Client: My target is a bacterial addiction module antidote protein of the HigA family: MPRLRTHPGEVLAEEFMKPLELSARALGEALGVPGNRLTDIIRQRRDVSADTAIRLGRYFGTDPRFWLNLQAAYDLSQAENAHDYSVLPTRDNRAA

My starting binder is a 121-residue nanobody: EVQLVESGGGLVQPGGSLRLSCAASGFALSNAISAWYRQAPGKGRELVAGITRVGNTRYADSVKGRFTISRDNAKNTLYLQMNSLRPEDTAVYYCAAREINDASPILDRHWGQGTLVTVSS

Backbone model:
Amino acid sequence: MPRLRTHPGEVLAEEFMKPLELSARALGEALGVPGNRLTDIIRQRRDVSADTAIRLGRYFGTDPRFWLNLQAAYDLSQAENAHDYSVLPTRDNRAA
Amino acid sequence: EVQLVESGGGLVQPGGSLRLSCAASGFALSNAISAWYRQAPGKGRELVAGITRVGNTRYADSVKGRFTISRDNAKNTLYLQMNSLRPEDTAVYYCAAREINDASPILDRHWGQGTLVTVSS
């Protein structure tokens, strides 16, 4: 089975919030969003949206695409783990 | 090579002040979330103060109003101004940085060796 990539919520919790002892409630207040949005993200029940990525970038100084790239990698890994795409034909293209 | 080198520790009387410095080399502090931690004898390491890449700061409750974290990106140096020092502030103070590369999810963590602060009469 393909390797499941790290959910962006785990990165947020372990690499950004935990080092600063920053709770989901406190970060939600700083970002101007409901605390349950962040709680759901760190518990991996919710995707990081563009809105959340921009707000995280404003607070931590990360490019919003940092978060969106993590989310995309997770989503692709989840899809590949749930389905076997190798059964689909590929294009044989010698002129590429 | 990556290094964090703390300095400025020493012996100080209660109520006194010290400024700790942490010189970074091999990476830019402007690309990191940085913090000071401390460890008293027989105790675990605890956060003292942290600063994000854009300058948002966090402080442990025990030091709020007395300590100030700051960063000079031109000198690539992190500071901790410690005022109104108390005996319970006695600890080894560590500089830490978590380097963040916006182009990839590589999260490198760096620690200094520590500098001792002793507050006693």

Where do they meet?

Consultant: The site includes the target's helical residues E15, F16, P19, L20, Y59, F60, F66 and L70, plus its loop residues E21, L22 and G61 to D63. All three nanobody CDR loops take part, along with framework residues Y37 and L47. Numbering runs sequentially along each chain, without an antibody scheme. All the structures and binding outcomes here are computed, and none is measured.

Client: Call the best design at each point the parent. Does a candidate with R58F, I100Y and R109V hold the target more tightly than the start?

Consultant: Seemingly not; its predicted grip loosens. In the parent, R58 of CDR2 hydrogen-bonds to the backbone of target L20 and E21, which a phenylalanine side chain cannot do. In CDR3, I100 rests against target T62, while R109 has no lasting contact. The candidate cannot be placed reliably, and the three substitutions cannot be judged separately.

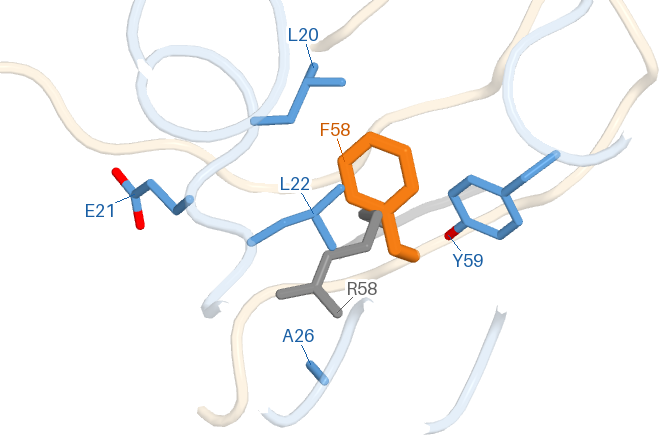
R58F near target L20, E21 and L22, with the old side chain gray, the new one orange and target residues blue. These views use one predicted model apiece and draw its polar contacts as dashes; the text counts only contacts that most of the models share.

Client: Would T52I leave the nanobody binding any differently?

Consultant: Yes, far more weakly, by prediction. T52 in CDR2 hydrogen-bonds to the backbone of target Y59 and lies against target F60. Isoleucine keeps the branched shape but is larger and lacks the hydroxyl. No dependable pose emerges, so blaming the missing bond is an inference.

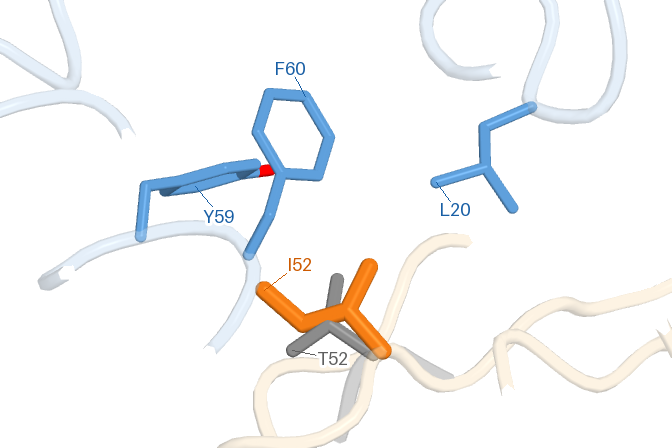
T52I laid onto the parent's pose, beside target L20, Y59 and F60.

Client: Does T52W with R58Y bring about stronger binding?

Consultant: No, modelled binding weakens sharply, with no trustworthy pose. Both original CDR2 residues bond to the target's backbone. Bulky rings probably cannot reproduce that geometry, though their shares of the loss are unknown.

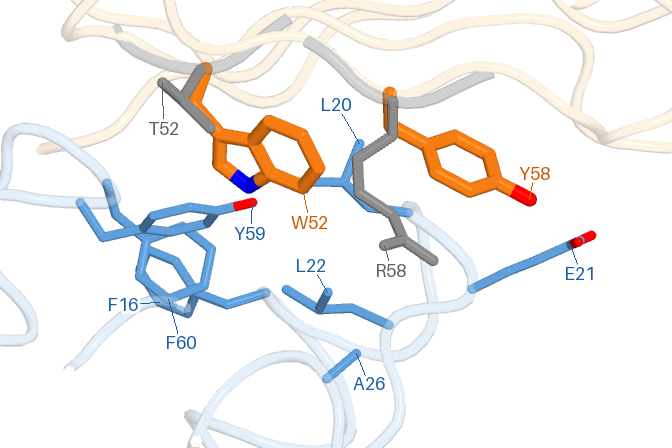
T52W and R58Y laid onto the parent's pose, near target L20, E21, Y59 and F60.

Client: Could G55D with R109L boost affinity for the target?

Consultant: Yes, a boost is predicted, and this candidate becomes the parent. Neither position 55 in CDR2 nor 109 in CDR3 touches the target steadily, before or after. Elsewhere, binder R98 stops resting on target P19. These contacts do not explain the gain.

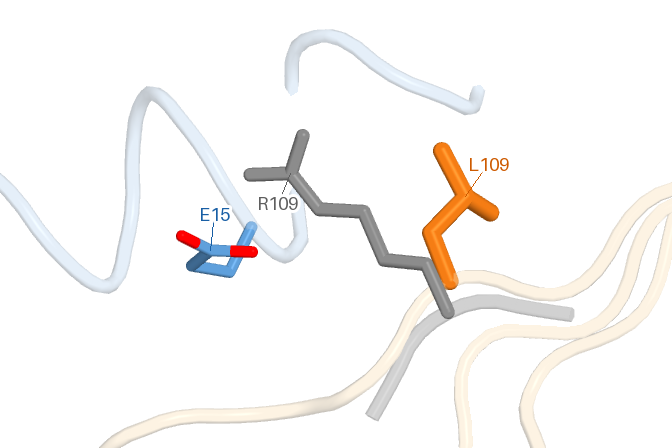
R109L, shown with target E15.

Client: Does adding V54E and R58Y give a tighter hold?

Consultant: Seemingly not; the computed grip loosens greatly. In the parent's CDR2, V54 lies against target G61, while R58 bonds to the backbone of target E21 and leans on target L22. The candidate's placement is uncertain. R58Y again accompanies a large loss, but the new charge at 54 may contribute.

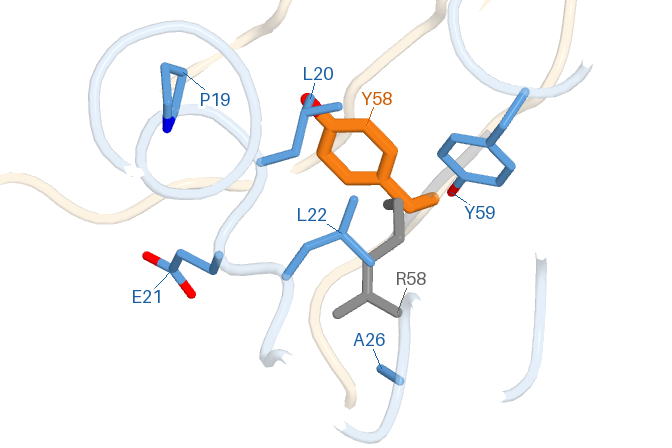
R58Y laid onto the parent's pose, near target L20, E21 and L22.

Client: Would R58F alone make any difference?

Consultant: Yes, binding is expected to be much weaker, and no reliable pose emerges. This isolates binder position 58. A rigid ring might still cover target L22, but offers no hydrogen bond to the neighbouring backbone, suggesting that this spot prefers a flexible, positively charged donor.

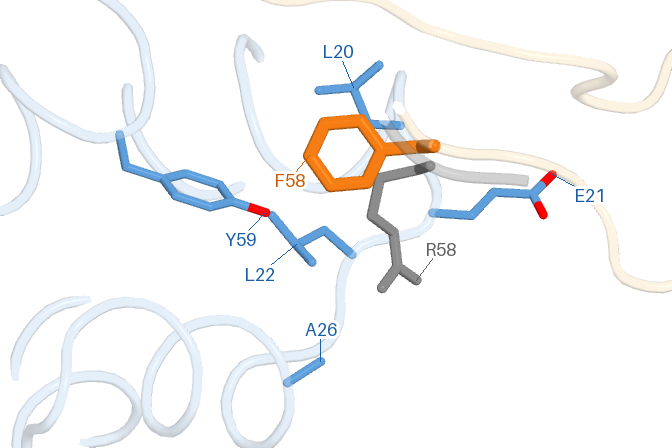
R58F beside target L20, E21 and L22.

Client: Does T52A produce stronger binding than the parent's?

Consultant: No, predicted binding falls steeply, leaving the pose unresolved. Alanine lacks the hydroxyl for bonding to target Y59 and offers less surface to that residue and target F60. Since both smaller and larger nonpolar replacements lose, threonine's hydrogen bond and close fit probably matter.

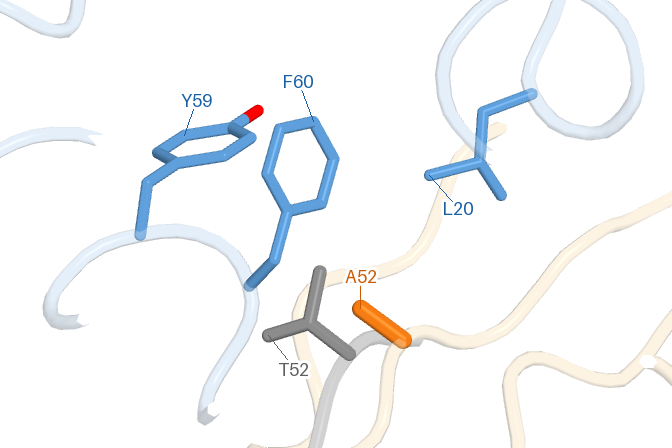
T52A beside target L20, Y59 and F60.

Client: Could R98L raise the affinity?

Consultant: Yes, predicted affinity rises greatly, making this the new parent. R98 in CDR3 forms a salt bridge and a backbone hydrogen bond with target E15, whereas leucine only grazes target E15 and F16. Elsewhere, binder V54 gains contact with target Y59, binder P105 meets target F66, and binder D102 bonds to the backbone of target D63. Binder I33 loses target L20, and binder R53 loses its bond to target G61. A compact nonpolar residue may let the loops settle better, outweighing the salt bridge.

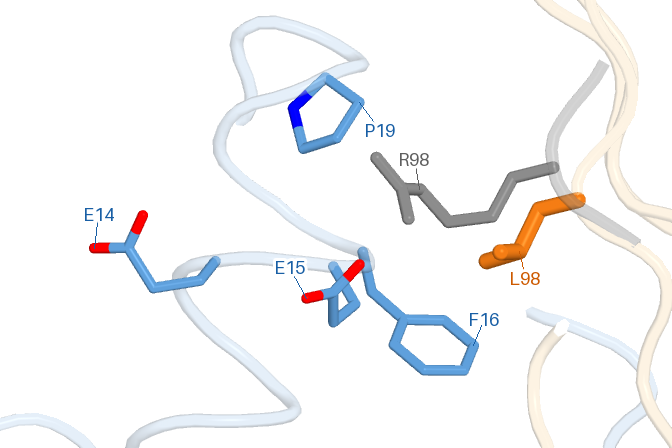
R98L near target E15, F16 and P19.

Client: Does the L98F candidate hold on more tightly?

Consultant: Seemingly not; its modelled grip is far looser. The ring rests on target P19, and a few contacts appear, including binder I33 with target L20. However, binder I100 loses target F16 and T62, and binder D102 loses its bond to target D63. The extra bulk seems to displace the rest of CDR3.

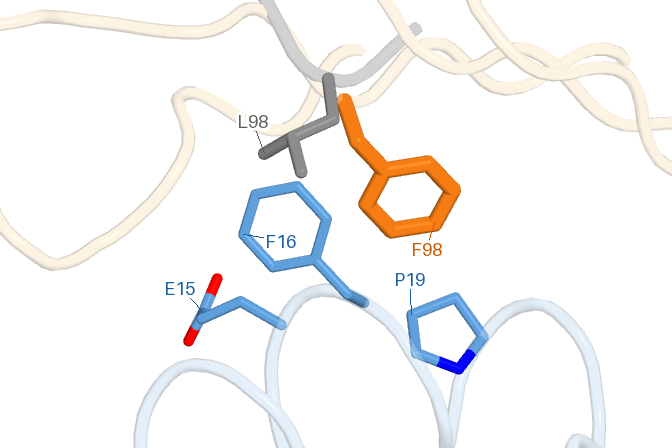
L98F near target E15, F16 and P19.

Client: Would R58K, N101Y and L109R together change the binding?

Consultant: Yes, it is predicted to be stronger, and all three pass into the new parent. K58 keeps the backbone bonds to target L20 and E21, consistent with a need for a flexible donor. Position 101 only brushes target F66 either way. The restored R109 now makes a salt bridge and a backbone bond with target E15 and lies against target P19, while binder L98 settles onto target F16. R109 may be taking over the former role of R98, but no substitution can be credited alone.

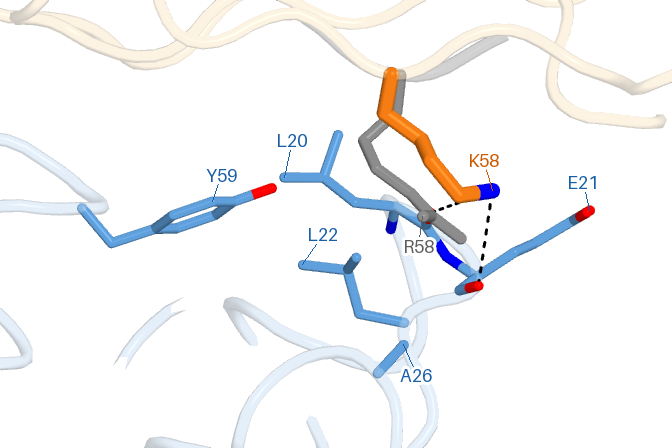
R58K beside target L20, E21 and L22.

Client: Do I33S, L98R and D102Q bring about stronger binding?

Consultant: No, computed binding weakens greatly, with no credible pose. In the parent, I33 of CDR1 covers target F16 and F60, L98 also meets target F16, and D102 bonds to the backbone of target D63. Losing nonpolar cover over those rings is a plausible cause, although the longer side chain at 102 could also matter.

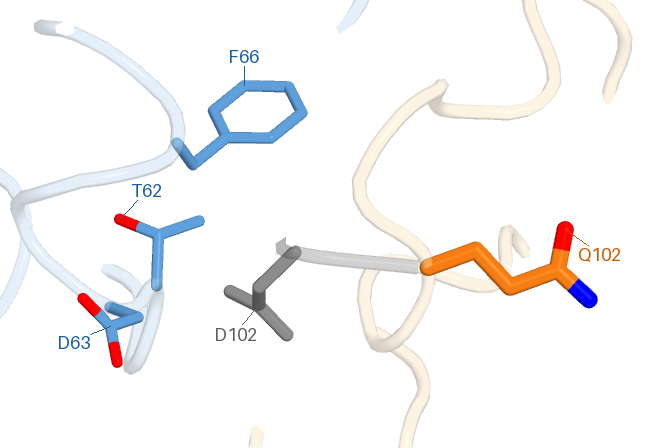
D102Q laid onto the parent's pose, near target T62, D63 and F66.

Client: Could T52R with L107H boost affinity?

Consultant: No, a large reduction is predicted, and the placement is unreliable. Arginine replaces the compact threonine that bonds to target Y59. In CDR3, L107 lies against target E15, F16 and F66, a largely aromatic patch that may suit the more polar histidine less. Given the other results at 52, T52R could account for the loss alone.

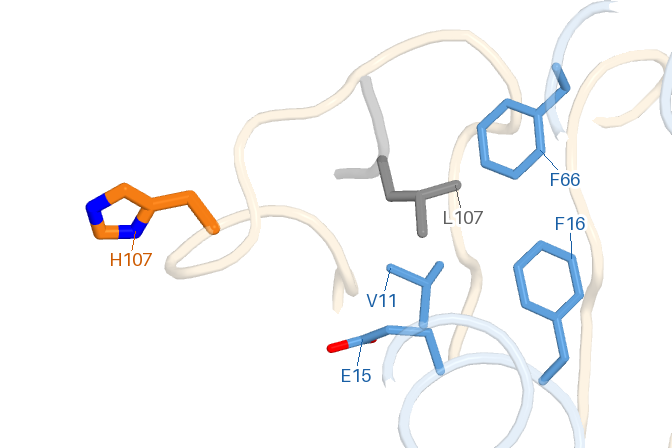
L107H laid onto the parent's pose, near target V11, E15, F16 and F66.

Client: Does the candidate with R53I and L98Y grip more tightly?

Consultant: Seemingly not; its predicted hold is far weaker. In CDR2, I53 retains both the backbone-to-backbone bond with target F60 and the contact with target G61. Position 98 shifts from target F16 to P19, while binder D102 loses target D63 and binder P105 loses target F66. The resemblance to L98F points toward the ring, without clearing R53I.

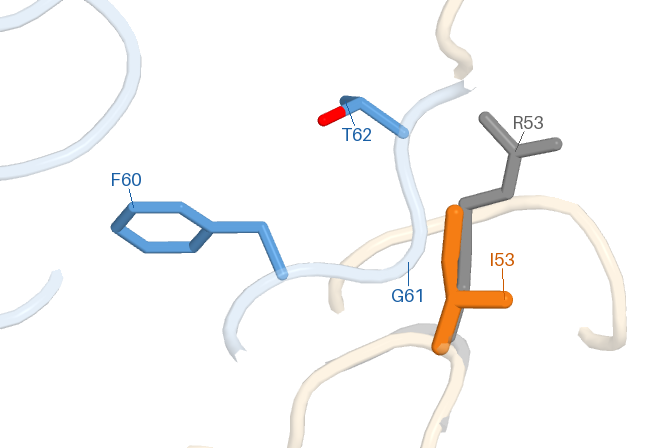
R53I beside target F60, G61 and T62.

Client: Would Y101V with A103L bind any differently from the parent?

Consultant: No, essentially no differently in the predictions, so the parent stays. Within CDR3, V101 gives up a glancing contact with target F66. A103 only skims target N69, whereas L103 makes a backbone hydrogen bond with it and lies against target D63 and R65. Added contacts need not mean a better design.

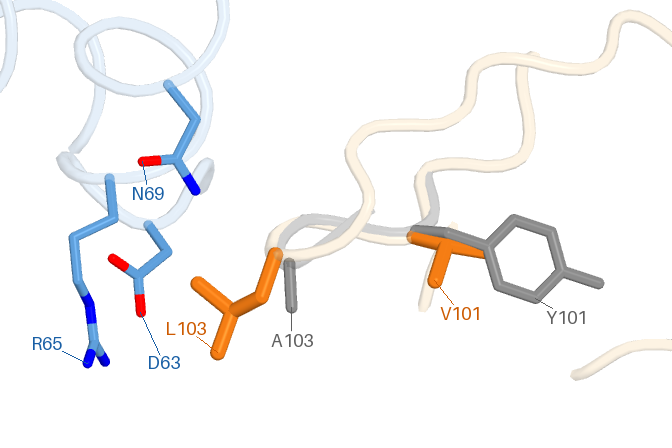
Y101V and A103L, shown with target D63, R65 and N69.

Client: Does G50K with R53E strengthen binding?

Consultant: No, expected binding drops sharply, and the pose is undetermined. G50 in CDR2 just reaches target L20, so there may be little room for lysine. R53E reverses a charge beside target G61, possibly meeting repulsion from target D63. Either could be responsible.

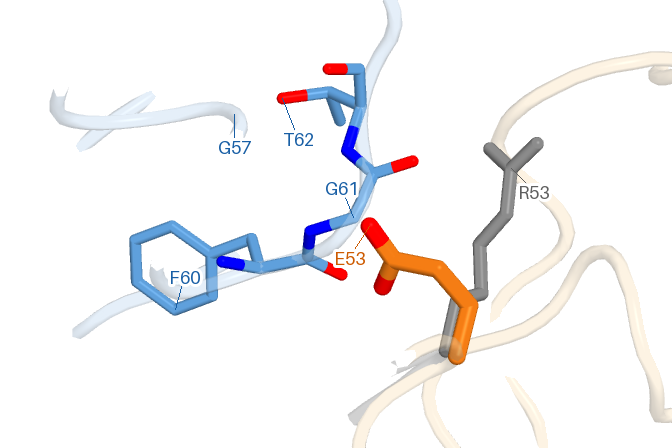
R53E laid onto the parent's pose, near target F60, G61 and T62.

Client: Could I33T, N56D and L107M improve affinity?

Consultant: No, modelled affinity is much lower, with no dependable pose. Threonine offers less nonpolar surface to target F16 and F60. N56 in CDR2 bonds to the backbone of target Y59, and aspartate lacks its amide donor. Methionine changes the shape facing target F16 and F66. Each looks conservative, but their individual effects remain unknown.

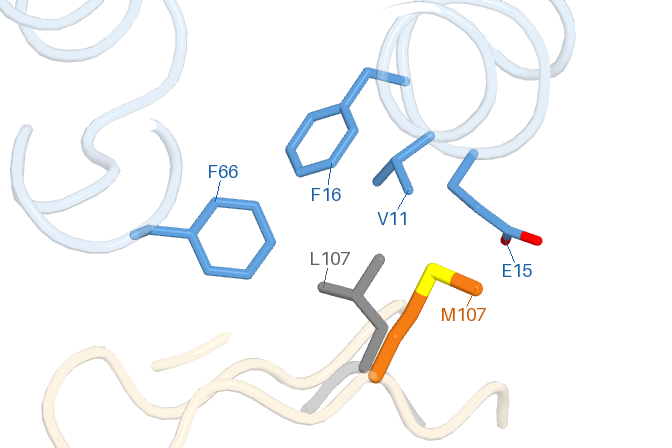
L107M laid onto the parent's pose, near target V11, E15, F16 and F66.

Client: Which design ranks best overall?

Consultant: The one that differs from the start by G55D, R58K, R98L and N101Y. It is predicted to bind far better than the start, with a confidently modelled interface: EVQLVESGGGLVQPGGSLRLSCAASGFALSNAISAWYRQAPGKGRELVAGITRVDNTKYADSVKGRFTISRDNAKNTLYLQMNSLRPEDTAVYYCAALEIYDASPILDRHWGQGTLVTVSS

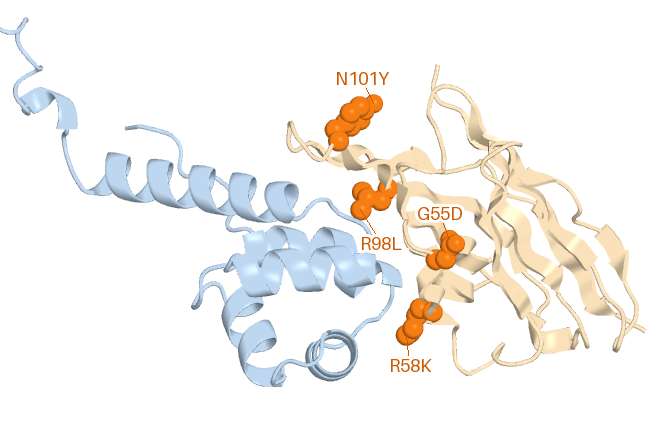
The whole final complex, with the target pale blue, the binder pale orange and side chains that differ from the start as orange spheres.

Client: So what does this target want from a binder?

Consultant: The predictions favor hydrogen bonds to its exposed backbone. In the binder, that means threonine at 52 and probably asparagine at 56 for target Y59, and lysine or arginine at 58 for target L20 and E21. Binder Y37, R53 and D102 add bonds to target P19, F60 and D63, respectively.

They also favor aliphatic side chains around target F16, F60 and F66, supplied by binder I33, L98, I100, P105 and L107, with the clearest evidence for leucine at 98. Binder R109 provides a positive partner for target E15, while binder positions 101 and 103 appear tolerant.

They argue against replacing binder T52, putting aromatic rings at 58 or 98, or returning arginine to 98. Polar residues at 33 also look risky, although that evidence comes only from combined substitutions.